The starting design is an 86-residue minibinder that rests against its target, Archease, using its first two helices and the loop between them.

Target sequence: MVMEKKFELIEHTADVGVNIFGKNLEELFENAAFGMYNIICSNFEQILPKINYSNSLNEIDLETLLVSFLNDLLFQTFTNKILFCKFSIIELKEKQNMWFISYECSGEEYQKDKHGILTELKSATFHQLKIKKENNLYTTTIIFDT

Starting design: NELSEEELRREIERIVAKQFLKSLARHPRNAAEYIERLRERGYPAEFVEALRRAYEEYAYLREVEGLSVEEAMEIVARELERALAQ

Predicted structure:
Amino acid sequence: MVMEKKFELIEHTADVGVNIFGKNLEELFENAAFGMYNIICSNFEQILPKINYSNSLNEIDLETLLVSFLNDLLFQTFTNKILFCKFSIIELKEKQNMWFISYECSGEEYQKDKHGILTELKSATFHQLKIKKENNLYTTTIIFDT
Amino acid sequence: NELSEEELRREIERIVAKQFLKSLARHPRNAAEYIERLRERGYPAEFVEALRRAYEEYAYLREVEGLSVEEAMEIVARELERALAQ
């Protein structure tokens, strides 16, 4: 059984971010969210999937869709105090020159004594963002504003 | 009913403008990048300029007039909608 790498933290820079990998676009988006929450919460393994959240978005291109997806989740966490630990892309497709995504996530209310102090991320950004596909592997870099 | 090319373009622009306004409220720097991506993709110059003016007006209302996000967005969204209807 081959263990697939989902993400890796970016080192040797002042930027906060991750390199993301996926065998398809849905996994790329799921792994981006997974990597982001590992940055946010050092106690990621303590987050339980008690609350369900779903949403859908349309954007002009795939990179913009990824930014919007991550920023929707950041809004839910830092405004509505919900930490996510499970991410499922239900549908991801290009239609009429737009990209559509629908997704379901689960997690729980933030509890400081359980989850610790969070790393606040203000936004996922377009900096260095380019989704590439080589040898049936999608990759991208996500840089966050803190 | 099938949309004419012009009607489809206007519908796409309405969707894009809505996403731009959402970005503007949450992260103005991303909204500025969004405008640049639209220009690079060949969106009409008049449309891109309307978004740029909305960005600048929002910044003025927030930074100079001291309006809340909600107050500034109400003004800018209305003005942008009017500009795009012309």

On binder helix 1, Q19 meets target E59 and R26 lies against target F75. The binder's loop residue H27 reaches target S123 and D145. On helix 2, binder N30, E33 and R37 gather around target F126, while binder Y34, L38 and R41 cover target I60. Binder R37 and R41 also form salt bridges with the target.

All structures and binding outcomes here are computed predictions, and none has been measured. Each candidate is made from the parent, the best design so far, and compared with it.

## Candidate 1

What does K22G do in binder helix 1?

Prediction: The candidate is less likely to bind, by the model, and the parent stays. K22 has no lasting target contact, yet with glycine the binder cannot be placed reliably. Contacts do not explain this, though glycine's flexibility may destabilize the helix.

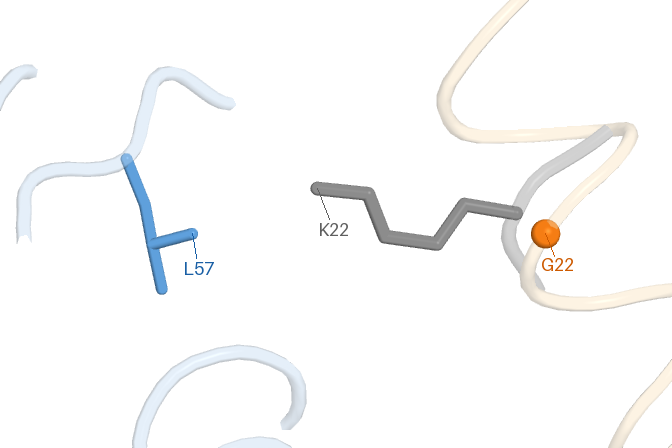
K22G near target L57, with the old side chain gray, the new one orange and the target blue. Dashes in these pictures mark polar contacts in a single prediction; some don't hold up in repeat predictions, and the text doesn't count them.

## Candidate 2

How does R37Q fare in binder helix 2?

Prediction: It is a large predicted loss and is discarded. R37 forms salt bridges with target D61 and E63 and leans on F126, whereas the glutamine version has no dependable placement. Neutral, shorter glutamine probably serves this acidic patch poorly.

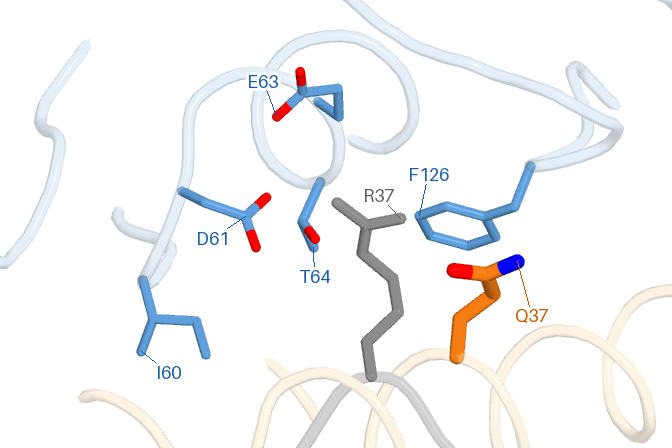
R37Q with target D61, E63 and F126.

## Candidate 3

What follows from N30V, early in binder helix 2?

Prediction: A predicted gain makes this the new parent. N30 hydrogen-bonds to target S123 and the A124 backbone; valine gives up those bonds but stays against target F126, whose ring plausibly suits a nonpolar neighbor.

Nearby shifts may also contribute. Binder R26 gains a salt bridge to target D72, and binder H27 trades its hydrogen bond to target D145 for contact with N71 and a bond to the K122 backbone.

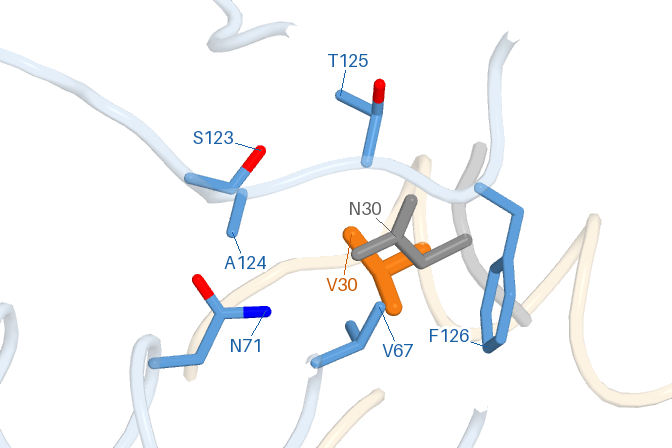
N30V with target S123, A124 and F126.

## Candidate 4

What happens with R41E in binder helix 2?

Prediction: By the model, binding becomes far less likely, so R41 stays. Arginine touches target I60, hydrogen-bonds to its backbone and pairs with D61. With glutamate, no convincing complex emerges, likely because attraction to target D61 turns into repulsion.

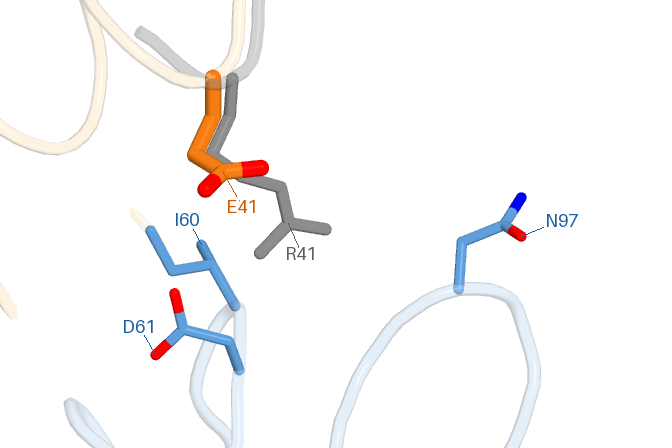
R41E beside target I60 and D61.

## Candidate 5

How does S23M/H27F, in binder helix 1 and the following loop, compare with the parent?

Prediction: This candidate is more likely to bind, by the model, and both edits carry forward. S23 has no regular partner, while methionine grazes target E59, T64 and S68. Phenylalanine gives up histidine's hydrogen bonds to the backbone of target N71 and K122, and nestles against N71, F75, K122 and S123. Broader packing may help, but neither edit can be credited alone.

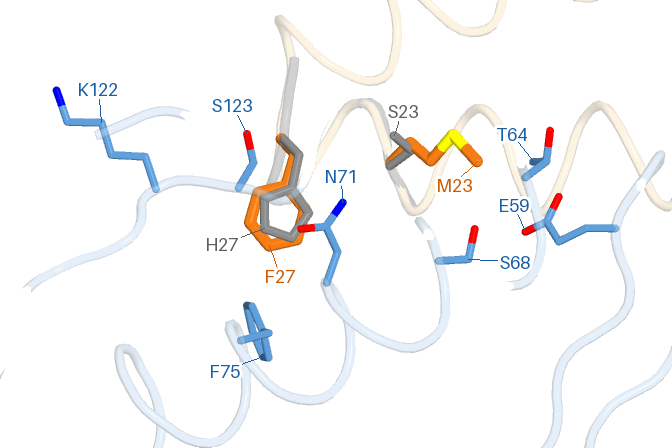
S23M/H27F with target E59, S68, N71, F75, K122 and S123.

## Candidate 6

What is the effect of R26L in binder helix 1?

Prediction: The result is a predicted loss, and the parent stands. Leucine still lies against target F75 but cannot make arginine's salt bridge to D72, which may account for the difference.

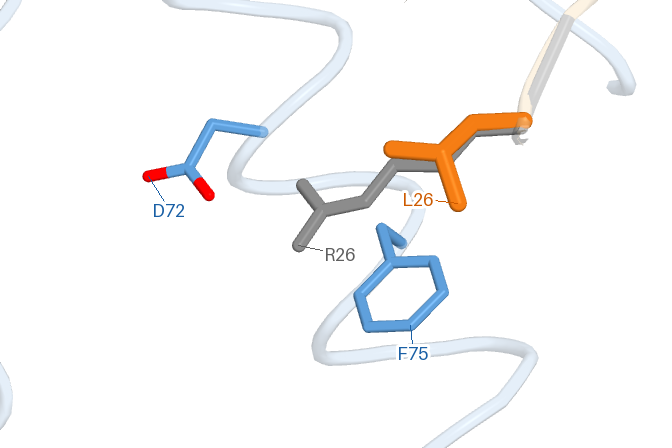
R26L beside target D72 and F75.

## Candidate 7

What comes of F27E/R37M, in the binder's loop and helix 2?

Prediction: The pair brings a large predicted loss and is dropped. In the parent, F27 covers the patch around target F75, and R37 bonds to target D61, E63 and T64. The edited binder finds no reliable position. Given candidate 2, losing arginine is a plausible cause, although the glutamate's share is unknown.

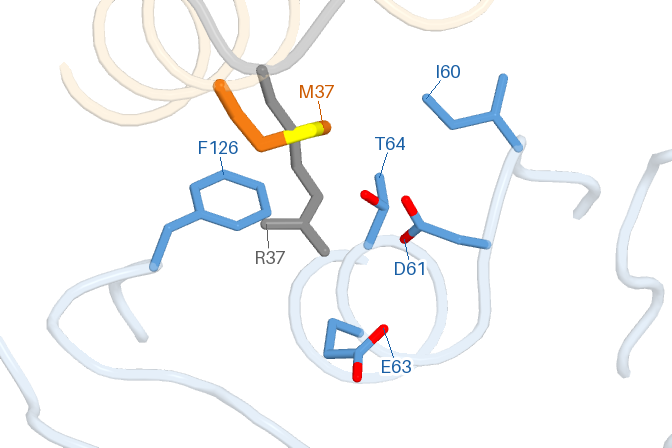
R37M with target D61, E63, T64 and F126.

## Candidate 8

How does V30I/R37H fare in binder helix 2?

Prediction: Predicted binding is about unchanged, so the parent stays. Isoleucine keeps valine's contact with target F126 and adds S123 and T125. Histidine lacks arginine's salt bridges but hydrogen-bonds to target D61 and T64 and still meets F126. Binder L38 loses touch with target I60. Histidine may partly stand in for arginine, or isoleucine may offset a cost; the pair cannot distinguish these readings.

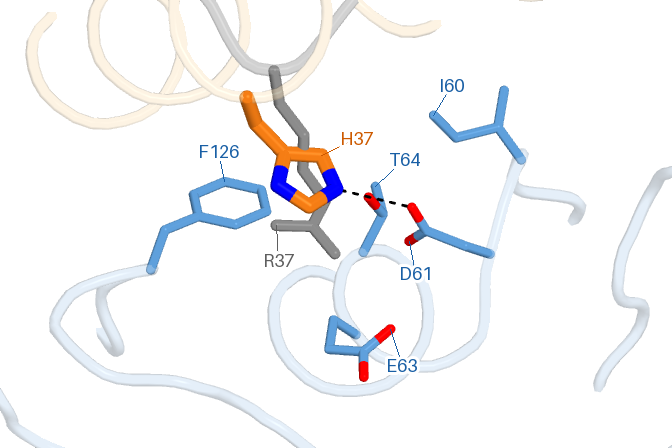
R37H with target D61, T64 and F126.

## Candidate 9

What does R37Q do in the current parent?

Prediction: The binder is again far less likely to bind, by the model, and R37 is retained. Glutamine keeps contact with target F126 but loses the salt bridges to D61 and E63 and the hydrogen bond to T64. Packing alone appears insufficient here.

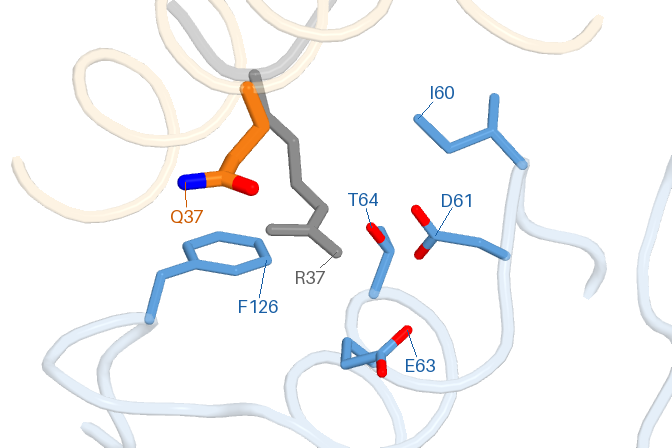
R37Q among target D61, E63, T64 and F126.

## Candidate 10

What follows from R26K/R41Y, in binder helices 1 and 2?

Prediction: A predicted loss leaves the parent in place. Lysine stays on target F75 but, despite its positive charge, misses D72. Tyrosine rests on target I60 without arginine's bond to that backbone or its salt bridge to D61. Either missing charge pair could matter.

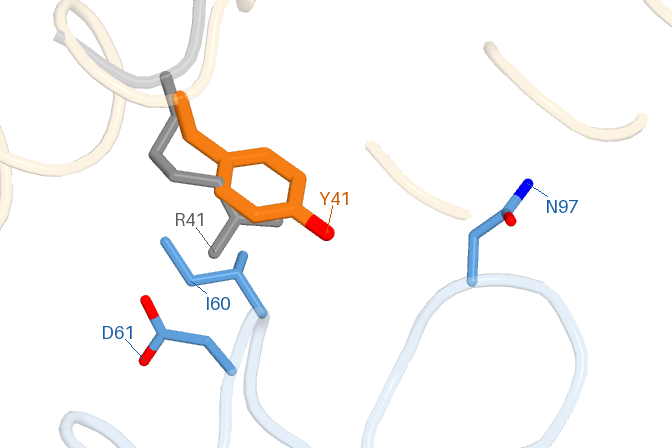
R41Y beside target I60 and D61.

## Candidate 11

What happens with F27D in the binder's loop?

Prediction: The model finds it about as likely to bind as the parent, which is kept. Aspartate loses the ring's contacts with target N71 and F75, keeps K122 and S123, and hydrogen-bonds to S123, though it sits near the like-charged D145.

Binder R26 exchanges its salt bridge to target D72 for contact with N71, and binder V30 gains target T125. The new contacts may balance the lost ones, suggesting that neither the ring nor that bridge is indispensable.

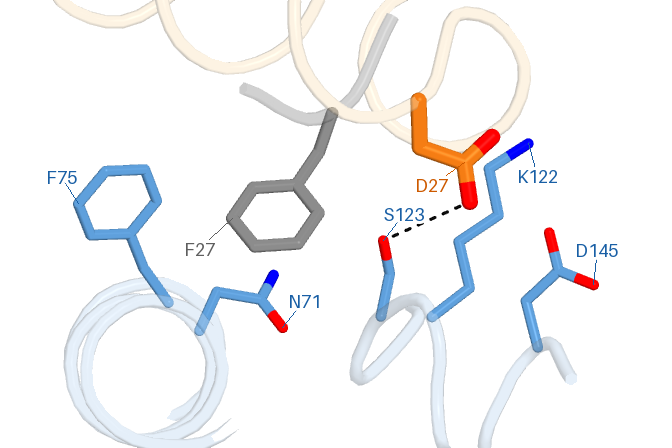
F27D with target K122, S123 and D145.

## Candidate 12

What is the effect of R37E in binder helix 2?

Prediction: The predicted loss is large, and the edit is set aside. Of arginine's contacts, only the one with target F126 survives. Glutamate brings negative charge toward target D61 and E63, so repulsion probably adds to the cost of the missing bonds.

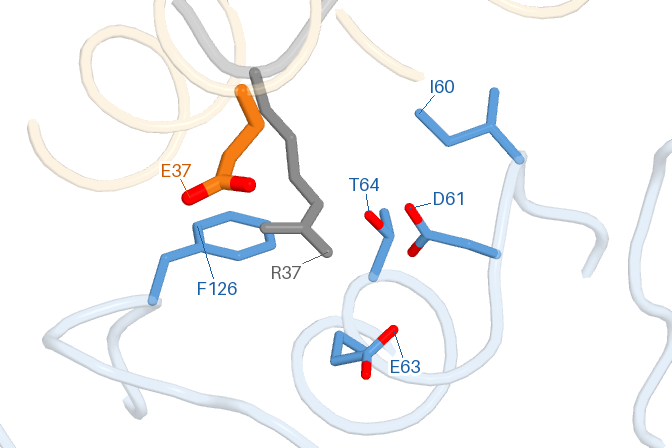
R37E with target D61, E63 and F126.

## Candidate 13

How does F27Y fare in the binder's loop?

Prediction: Binding is less likely, by the model, so F27 remains. Tyrosine keeps the packing against target N71, K122 and S123 and hydrogen-bonds to the backbone of N71 and F75, but no longer packs against F75. Accommodating the hydroxyl may cost more than those bonds return. Lost packing alone is a weak explanation, since aspartate also gives it up.

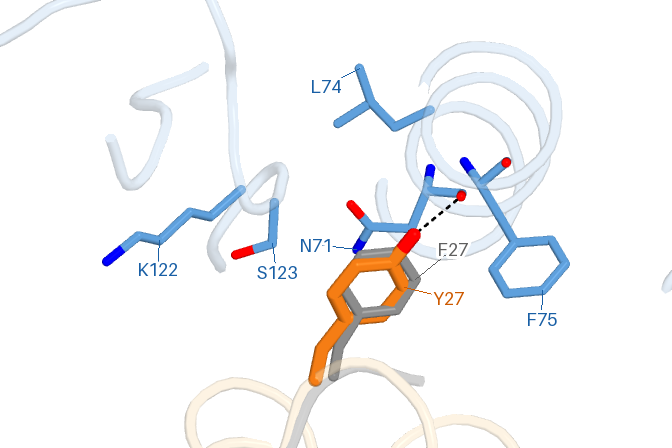
F27Y with target N71, F75, K122 and S123.

## Candidate 14

What does Y43L do in the loop after binder helix 2?

Prediction: It yields a predicted gain and becomes the parent. Y43 touches target I60, while leucine has no consistent target contact. Binder Y34 also shifts its packing from target I60 to E59. These changes do not clearly explain the gain.

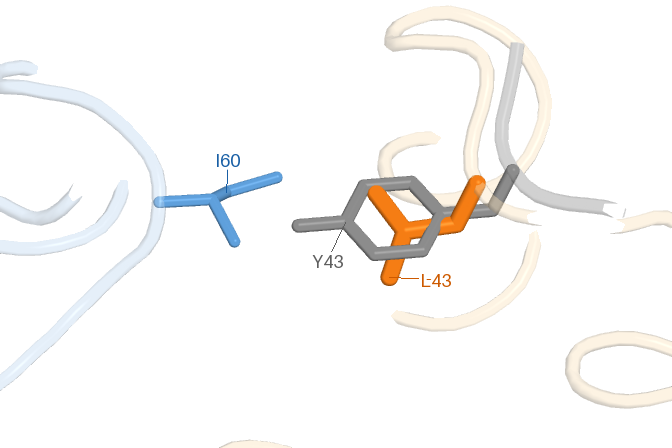
Y43L near target I60.

## Candidate 15

What comes of K22I/M23L in binder helix 1?

Prediction: By the model, the pair makes binding more likely, and both edits are kept. Neither lysine nor isoleucine at position 22 holds a target contact. Methionine brushes target E59 and S68, and leucine only S68. Elsewhere, binder L43 settles against target I60, and binder R37 loses its hydrogen bond to target T64. The benefit may lie in the binder's own packing, but the contacts do not establish a cause or single out either edit.

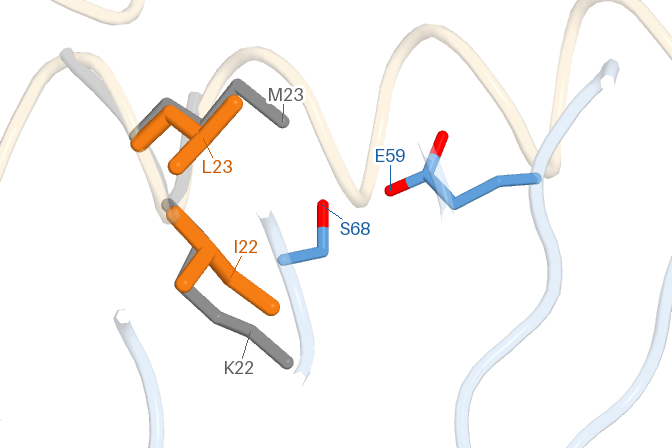
K22I/M23L near target E59 and S68.

## Candidate 16

What follows from I15V in binder helix 1?

Prediction: There is no clear predicted gain or loss, and the parent stays. Valine preserves isoleucine's contact with target M98 and adds N58, so either branched side chain seems to fit.

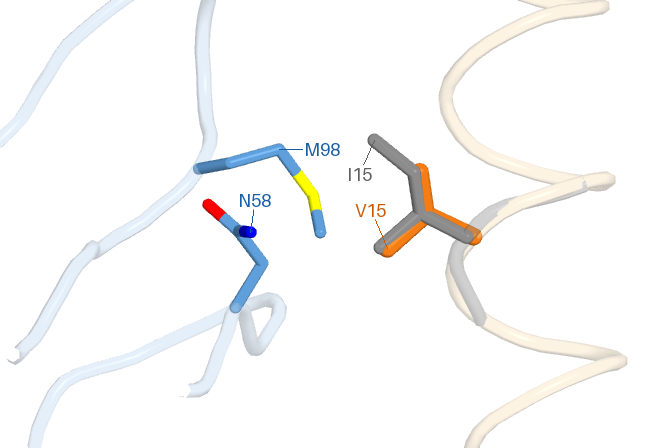
I15V beside target N58 and M98.

## The resulting design

The best design is candidate 15, carrying K22I/S23L/H27F/N30V/Y43L. By the model, it is far more likely to bind than the start, and its interface is predicted with confidence.

Final design: NELSEEELRREIERIVAKQFLILLARFPRVAAEYIERLRERGLPAEFVEALRRAYEEYAYLREVEGLSVEEAMEIVARELERALAQ

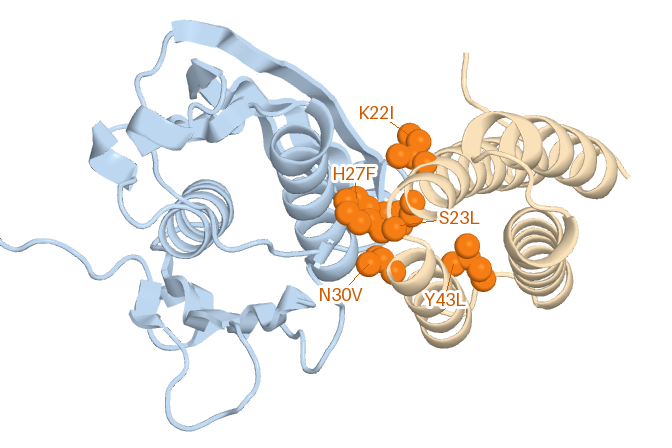
The whole final complex, with the target pale blue, the binder pale orange and side chains that differ from the start as orange spheres.

## What this target wants

The predictions most strongly favor arginine at binder positions 37 and 41, facing the acidic patch of target D61 and E63. They also favor arginine over leucine at binder 26, where it can both lie on target F75 and reach D72.

Around these charges, the favored design supplies packing: binder V30, E33 and Y34 against target F126, binder L38 and L43 against target I60, and binder I12 and I15 against target M98. Binder position 30 prefers valine to asparagine, and position 15 accepts isoleucine or valine. Phenylalanine and aspartate fare similarly at binder 27. Isoleucine and leucine are favored as a pair at binder 22 and 23, despite little target contact.

In the binder, the predictions argue against glutamate at 37 or 41, glutamine at 37, glycine at 22 and tyrosine at 27. Histidine at 37 is tolerated alongside V30I, but is untested alone.